# Reading a minibinder's interface with F-box protein skip24

The target is F-box protein skip24 from Trifolium pratense, possibly just one domain of it: MSSLPEELWTKILELGIQNSGLTYEDLCWISISCRLLHRLSSEDSLWNHLLSTDFPLFPASSFPYWSSKSLYLLRIKERILIEAAYQQRLVEEQILHYQEQL

The starting design is a 72-residue minibinder: SERGREMLKAAARQVLEVLDPIDRRARYAAEHGIMPGGEEFVRRFRRYLRRVLRELARDYDDPELRELIDRI

This is the structural model for those sequences.
């Protein structure tokens, strides 16, 4: 059985992440396509690059038992929740301001 | 090299084979509210794949390879 060019797929994904041609959301879409791409899109080298770019103050090596993908997704979830809470507080402050003017 | 040329053709054929299920799963996820933006993802991914494969194919001057990439 001739093997597929797995190494080329790896380079395609690496170049995309390193040159910002692919996002973490793209990797998530790629991961649900097939078994090969699921495995390749989960490689720590890709997610370590994303961690260093998007979360430079939170070193990945601090969590040796977690995959870099799992750590990145936790960090992005935390960022989304913090931003949502901030936006909710701004809306609540605007409502209170409007009520005081009545 | 001749081996590099055949590897690129194999990769282009594999990309064509993989894109159909990617498109179906992205469309399904967007339609059912699981993950919106699937069609945009497929368009961006196809464009990215064409760009990368064209760059890698630059030195081979191979009409079959060019045709495969153009189908992506």
């Amino acid at each position: 059985m001739s093997s597929l060019p797995e190494e080329l797929w790896t380079k395609i994904l690496e170049l995309g992440i390193q040159n910002s041609g692919l996002t973490y959301e793209d990797l998530c879409w790629i991961s649900i396509s097939c078994r090969l791409l699921h495995r390749l899109s989960s490689e720590d080298s890709l997610w370590n690059h994303l961690l260093s770019t998007d979360f430079p103050l939170f070193p990945a090596s601090s969590f040796p038992y977690w995959s870099s993908k799992s750590l990145y997704l936790l960090r992005i979830k935390e960022r989304i929740l913090i931003e949502a809470a901030y936006q909710q507080r701004l809306v609540e402050e605007q409502i209170l301001h409007y009520q005081e003017q009545l | 090299s001749e081996r590099g040329r055949e590897m690129l053709k194999a990769a282009a054929r594999q990309v064509l084979e993989v894109l159909d299920p990617i498109d179906r799963r992205a469309r399904y996820a967007a339609e059912h509210g699981i993950m919106p933006g699937g069609e945009e993802f497929v368009r961006r991914f196809r464009r990215y794949l064409r760009r990368v494969l064209r760059e890698l194919a630059r030195d081979y001057d191979d009409p079959e390879l060019r045709e495969l990439i153009d189908r992506i």

The site is mostly helical and largely nonpolar. The binder's first helix runs past target P5, L8 and W9 toward S33 and W29, while its second helix meets target I12, G16, L22, D26, W29 and I30.

All structures and binding outcomes here come from computation, not experiment. Each mutant is made from, and compared with, the best design so far, called the reference. Every swap is in the binder.

## A11V and L56F

Could A11V and L56F give the binder a tighter hold on the target? Yes, a tighter hold is predicted.

On the first helix, A11 reaches only target L8, whereas valine also meets P5 and W9. On the second, L56 merely grazes target L8, whereas phenylalanine rests against L8 and L15. Binder R25 loses its packing with target S33. Both swaps plausibly bury more nonpolar surface, though their shares of the gain are unknown. Both carry forward into the new reference.

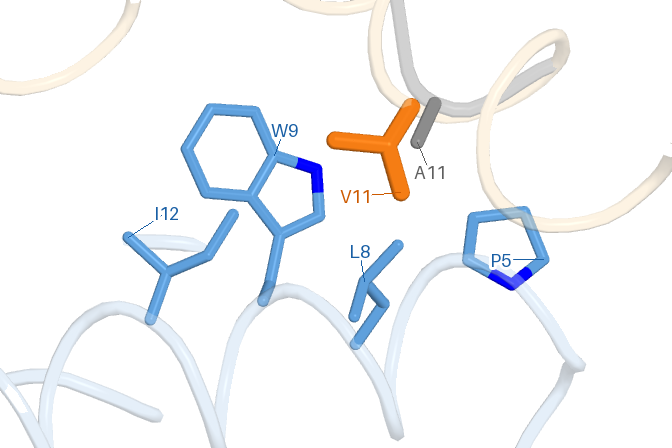
A11V beside target P5, L8, W9 and I12, with the old side chain gray, the new one orange and target residues blue. Only one of the repeated predictions is pictured each time, with dashes for its possible hydrogen bonds; the text follows the consensus of the predictions, so the two can differ.

## F41Y

Does F41Y bring about stronger binding than the reference? No, predicted binding weakens sharply.

F41, on the second helix, lies against target D26, W29 and I30. Tyrosine adds just a hydroxyl, yet the mutant cannot be placed reliably on the target. The site may lack room or a partner for that polar group.

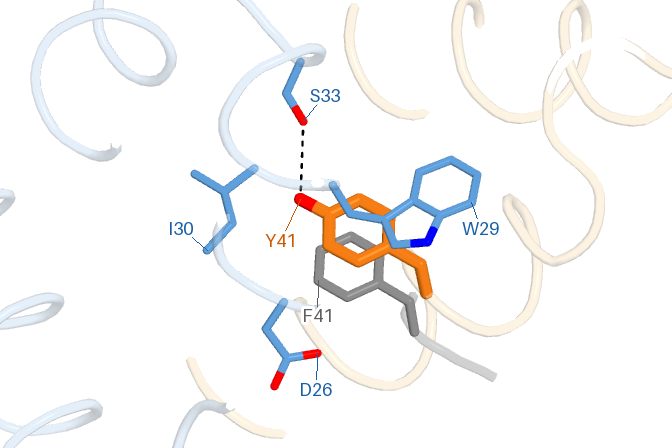
F41Y with target D26, W29, I30 and S33.

## F45K

Does F45K undermine what the reference already does well? Yes, it is predicted to undermine binding severely.

F45, a turn beyond F41, covers target L22 and I30. With lysine, no trustworthy binding arrangement emerges. Trading a ring for a charge among these nonpolar side chains probably costs both packing and favorable contact with water.

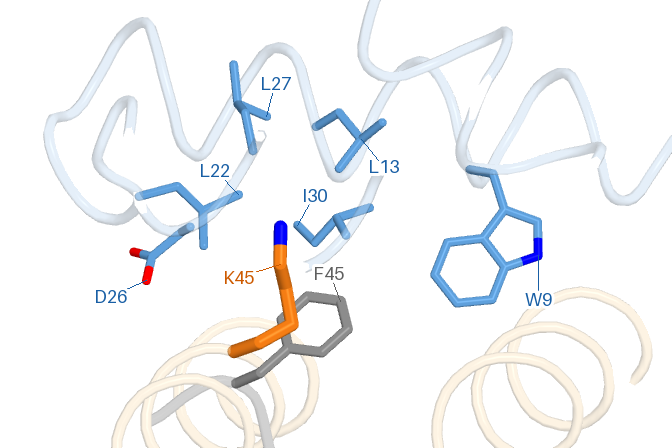
F45K laid onto the earlier design's pose, near target W9, L22, D26 and I30.

## L8F

Could L8F tighten the binder's hold? No, the modelled hold stays similar.

Binder L8, on the first helix, touches the target's own L8, and so does phenylalanine. The larger ring finds no new partner, which may be why it brings no benefit. Leucine stays.

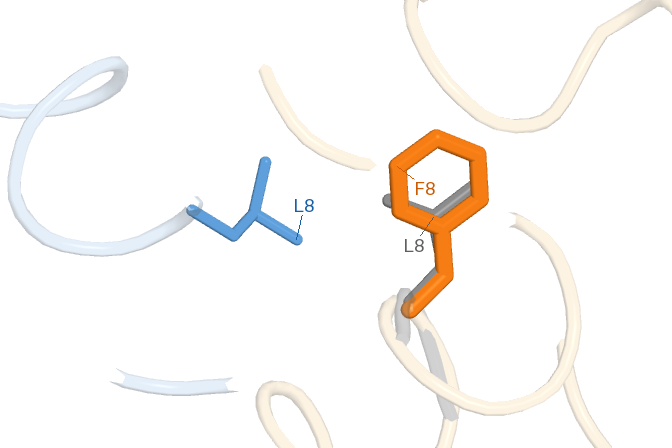
Binder swap L8F next to target L8.

## V11F and F56L

Do V11F and F56L produce stronger binding? No, computed binding roughly matches the reference.

F11 keeps target L8 and W9 but exchanges P5 for I12. Returning position 56 to leucine gives up its hold on target L8 and L15. Meanwhile, binder V52 settles against target I12, and binder Q14 stops packing against W9. Gains and losses may cancel, and the reference keeps V11 and F56.

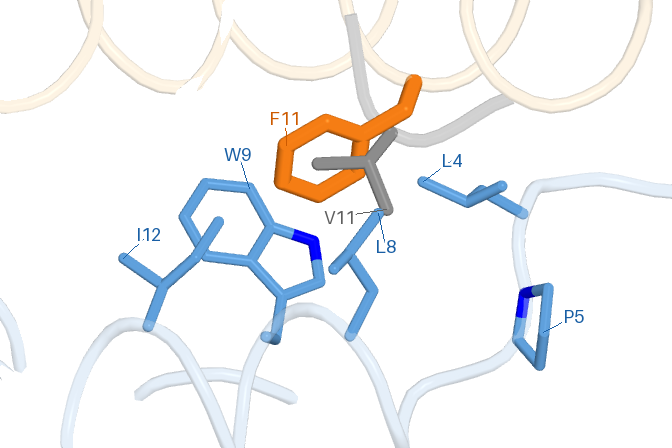
V11F among target L4, P5, L8, W9 and I12.

## V52H

Does V52H undercut the reference? Yes, it badly undercuts predicted binding.

V52, on the second helix, only brushes target I12, but with histidine the binder's placement becomes uncertain. So light a contact does not explain so large a loss. Perhaps a bulkier, polar ring cannot fit beside I12.

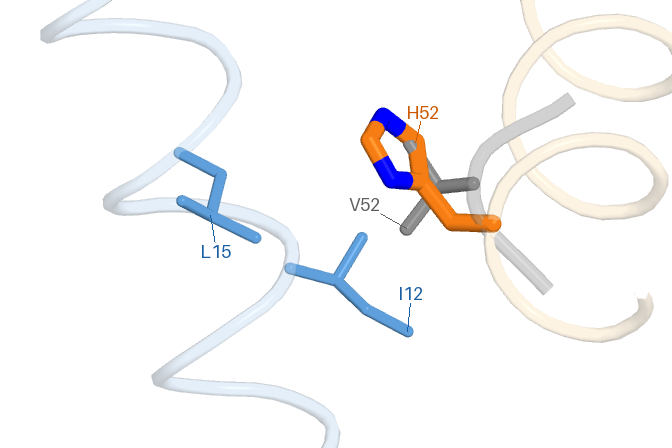
V52H near target I12 and L15.

## V15L

Could V15L give a tighter hold? No, a looser one is expected.

Both valine and leucine at this first-helix position contact target W9. With leucine, binder V18 and F45 also reach W9, and R25 regains S33. However, binder Q14 loses its hydrogen bond and packing with W9, and F56 leaves target L15. The longer side chain seems to shift the fit, sacrificing more than it adds.

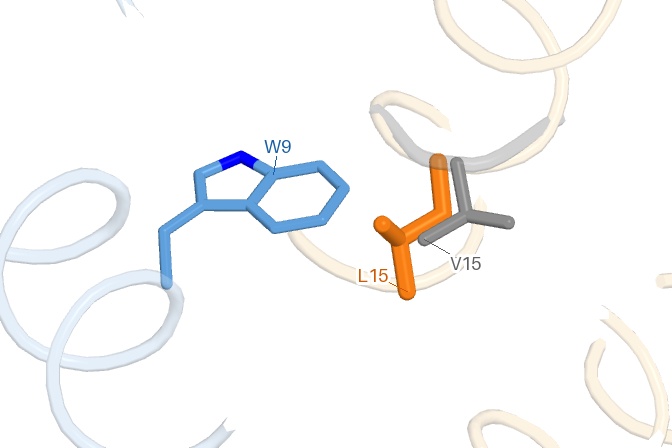
V15L against target W9.

## F41I

Does F41I strengthen binding? No, modelled binding is far weaker.

Isoleucine is nonpolar, like the phenylalanine that spans target D26, W29 and I30, yet it yields no dependable complex. Together with the tyrosine result, this suggests that the site needs a particular shape as well as a greasy surface.

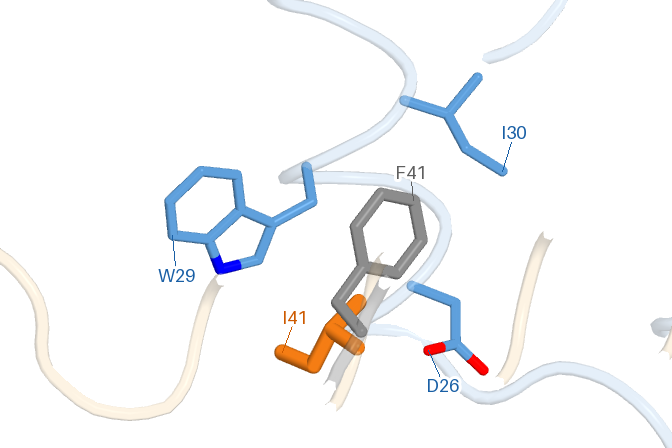
F41I facing target D26, W29 and I30.

## P36A and F41Y

Do P36A and F41Y undermine the reference? Yes, the predicted damage is large.

P36 sits in a binder loop and has no lasting contact with the target, while F41 meets target D26, W29 and I30. The double mutant has no convincing position on the target. F41Y alone does the same, so alanine offers no rescue, and its own effect is unknown.

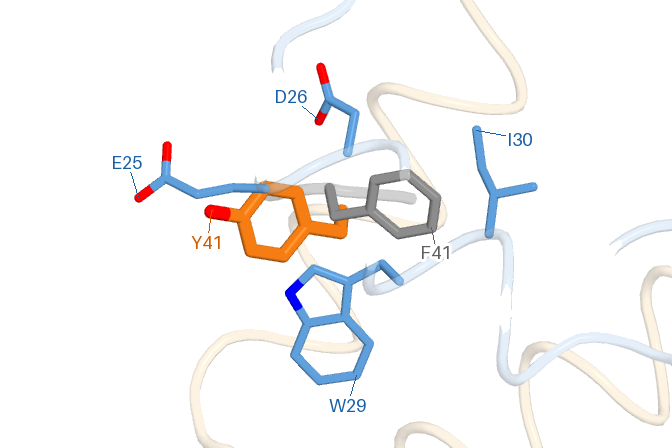
F41Y with target E25, D26, W29 and I30.

## M7Q

Could M7Q improve the binder's grip? No, the predicted grip stays about the same.

M7, early in the first helix, leans on target L4. Glutamine is similar in length but polar, and only skims target L4 and L8. Methionine's contact apparently contributes little overall, and the reference is unchanged.

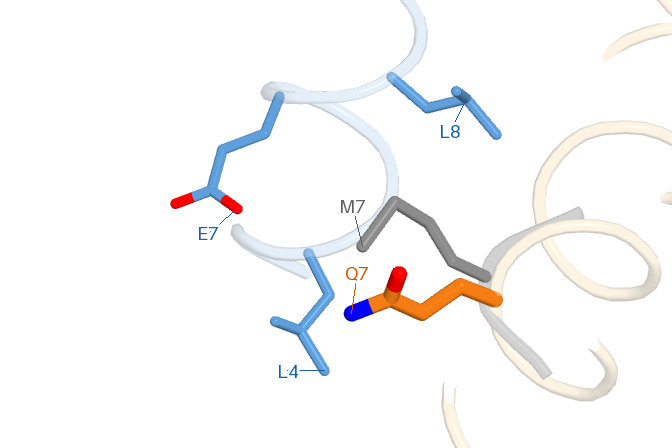
M7Q near target L4, E7 and L8.

## M7A

Does M7A bring about stronger binding? Yes, stronger binding is predicted.

Although smaller than methionine, alanine keeps target L4 and adds P5. Binder F56 also gains contact with target I12. Removing bulk may let the binder sit closer, and alanine suits a helix. M7A joins V11 and F56 in the new reference.

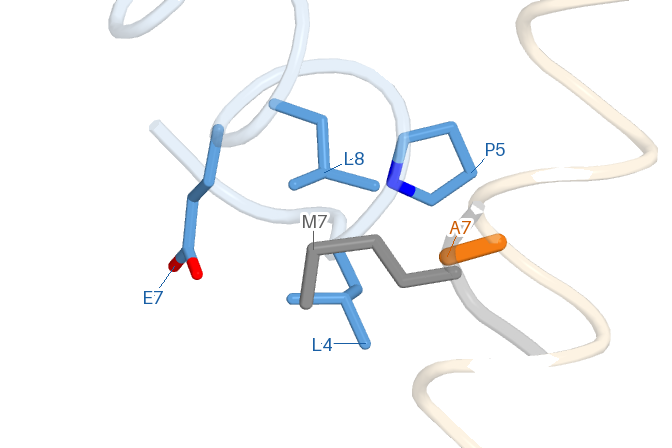
M7A beside target L4, P5, E7 and L8.

## A7L and Q14R

Do A7L and Q14R erode what the reference does well? Yes, computed binding suffers greatly.

A7 fits against target L4 and P5, and Q14, two turns along, both touches and hydrogen-bonds to target W9. With both enlarged, the complex cannot be modelled with confidence. Crowding or loss of that hydrogen bond could be responsible, but this mutant cannot separate them.

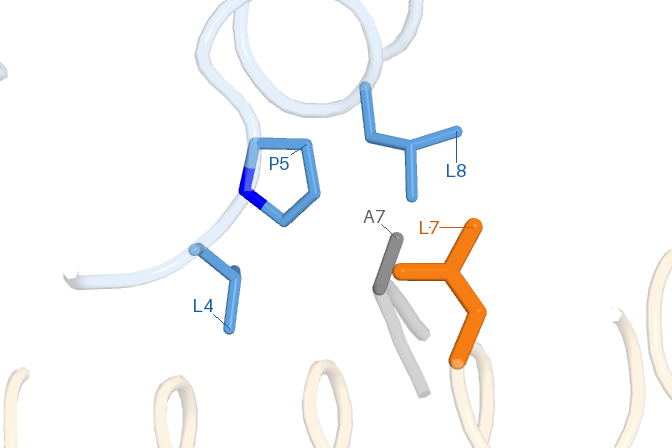
A7L with target L4, P5 and L8.

## A26V and F56R

Could A26V and F56R secure a tighter hold? No, the modelled hold loosens.

At position 26 on the first helix, valine touches target W29 just as alanine does. F56 lies across target L8, K11, I12 and L15, whereas arginine only grazes L15. Binder A7, L8 and V11 also lose target P5, L8 and W9, respectively. A charged side chain probably suits this mostly nonpolar patch poorly, though A26V may contribute too.

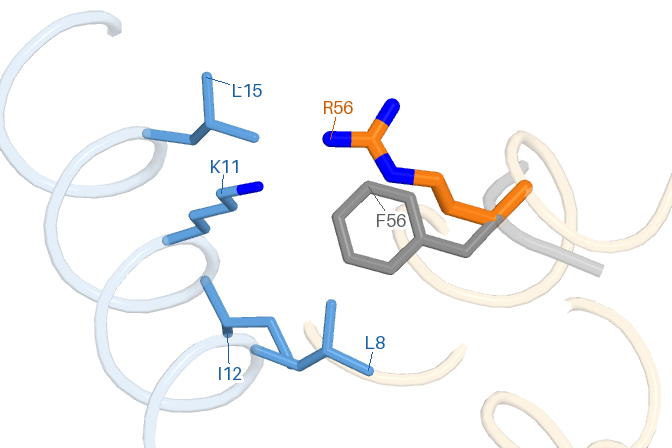
F56R alongside target L8, K11, I12 and L15.

## F41M and R44K

Do F41M and R44K make binding stronger? No, it is predicted to be much weaker.

Methionine keeps target W29 but loses the ring's contacts with D26 and I30. A turn away, R44 forms a salt bridge with target D26, whereas lysine, despite its matching charge, makes no stable contact. Binder A7 also loses target P5, and F56 loses I12. Either swap could matter, since both withdraw from D26.

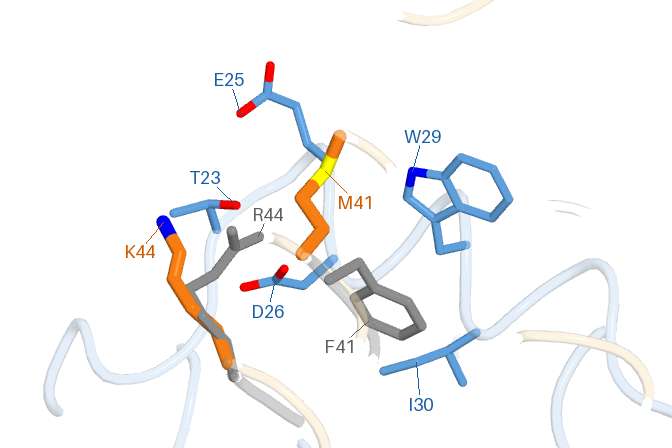
F41M and R44K near target D26, W29 and I30.

## A7L

Does A7L by itself undermine the reference? Yes, expected binding falls.

Leucine touches target L4 and P5, as alanine does, but binder A10 loses P5 and F56 loses target I12. Its bulk may prop the binder away. The loss is milder than with A7L and Q14R together, suggesting that arginine adds harm in that pair.

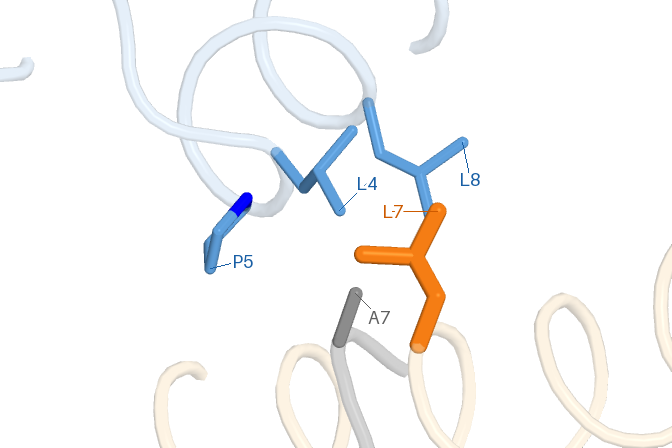
A7L against target L4, P5 and L8.

## R3L

Could R3L give a firmer hold? No, the computed hold is much the same.

Near the start of the first helix, arginine and leucine both make only glancing contact with target L4. This position seems too peripheral for a nonpolar side chain to pay off, and R3 stays.

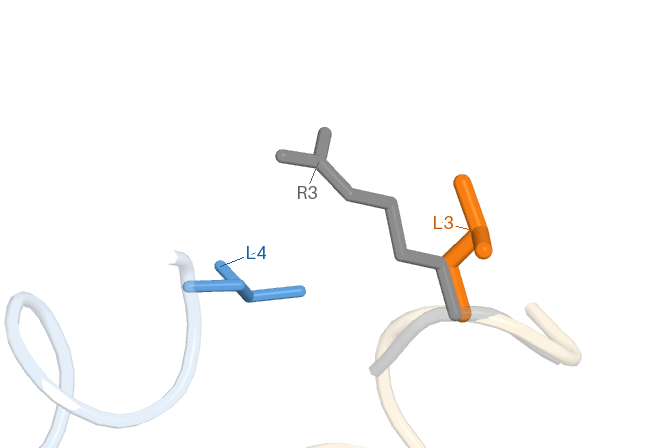
R3L near target L4.

## A7E

Does A7E lead to stronger binding? No, predicted binding weakens.

Glutamate keeps target L4 but loses P5. Binder L8, A10 and V11 also lose target L8, P5 and W9, respectively. Charge may hurt here, but size is the simpler inference, since methionine and leucine also fare worse than alanine, and glutamine only matches methionine.

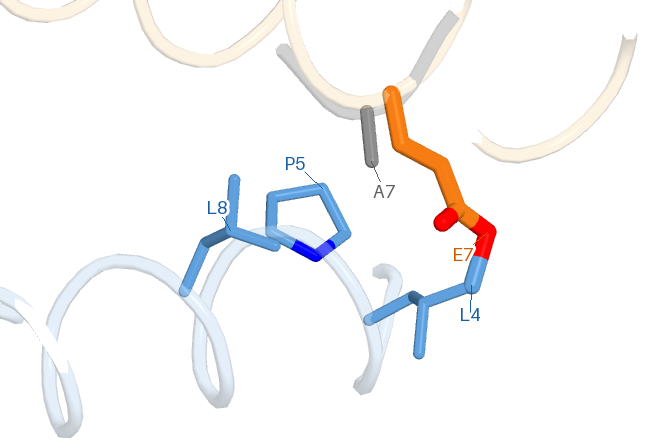
A7E beside target L4, P5 and L8.

## P21N

Does P21N undermine the reference's strengths? No, it is predicted to build on them.

P21, in the first helix, has no persistent contact with the target. Asparagine rests against target S33 and hydrogen-bonds to its backbone, while binder V18 gains target W9. The amide suits a polar backbone partner, and removing proline may also relax the helix. The swap is kept.

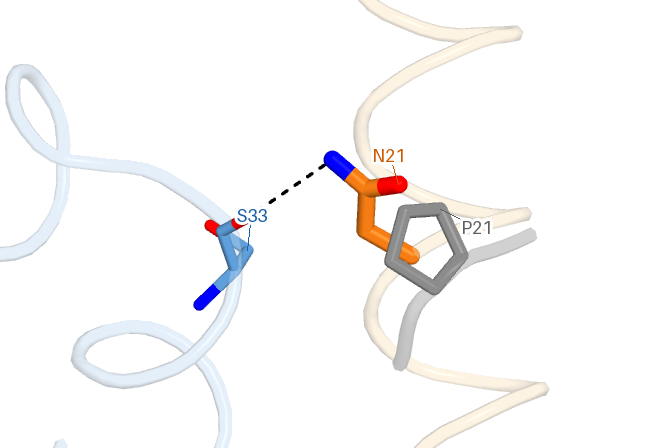
P21N next to target S33.

## The resulting design

The best design overall combines M7A, A11V, P21N and L56F: SERGREALKAVARQVLEVLDNIDRRARYAAEHGIMPGGEEFVRRFRRYLRRVLREFARDYDDPELRELIDRI

It is predicted to bind far better than the starting design, with a confidently modelled interface.

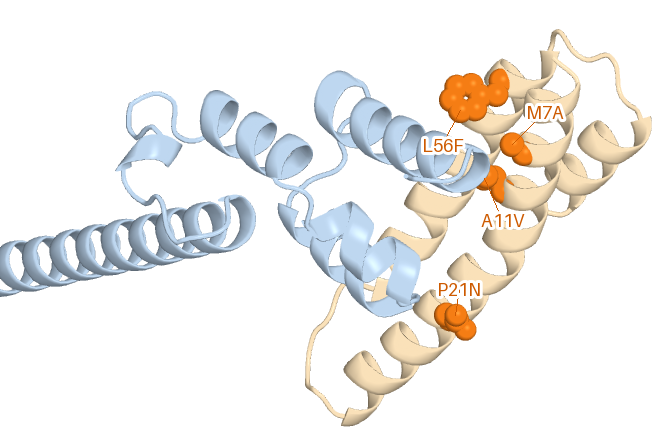
The whole final complex, with the target pale blue, the binder pale orange and side chains that differ from the start as orange spheres.

## What this target wants from a binder

The predictions favor a close nonpolar fit along both binder helices. On the second, they favor phenylalanine at 41 against target D26, W29 and I30, at 45 against L22 and I30, and at 56 across L8, I12 and L15. Valine suits position 52 beside target I12. On the first helix, they favor alanine at 7 against target L4 and P5, and valines at 11 and 15 around W9, although phenylalanine at 11 does about as well when paired with leucine at 56.

Polar contacts complete the modelled interface. Asparagine is favored at 21 for the backbone of target S33. The best design also keeps Q14 bonded to target W9 and R44 paired with D26, though neither is changed alone. The hydrogen bonds from binder R25 to target I32, Y48 to I12 and G16, and R51 to S20 remain untested.

The predictions argue against tyrosine or isoleucine at 41, lysine at 45, histidine at 52 and longer side chains at 7 or 15. Arginine at 14 or 56, and methionine at 41 with lysine at 44, are suspect on the evidence of paired swaps. Adding a ring at 8 or a leucine at 3 brings no expected gain.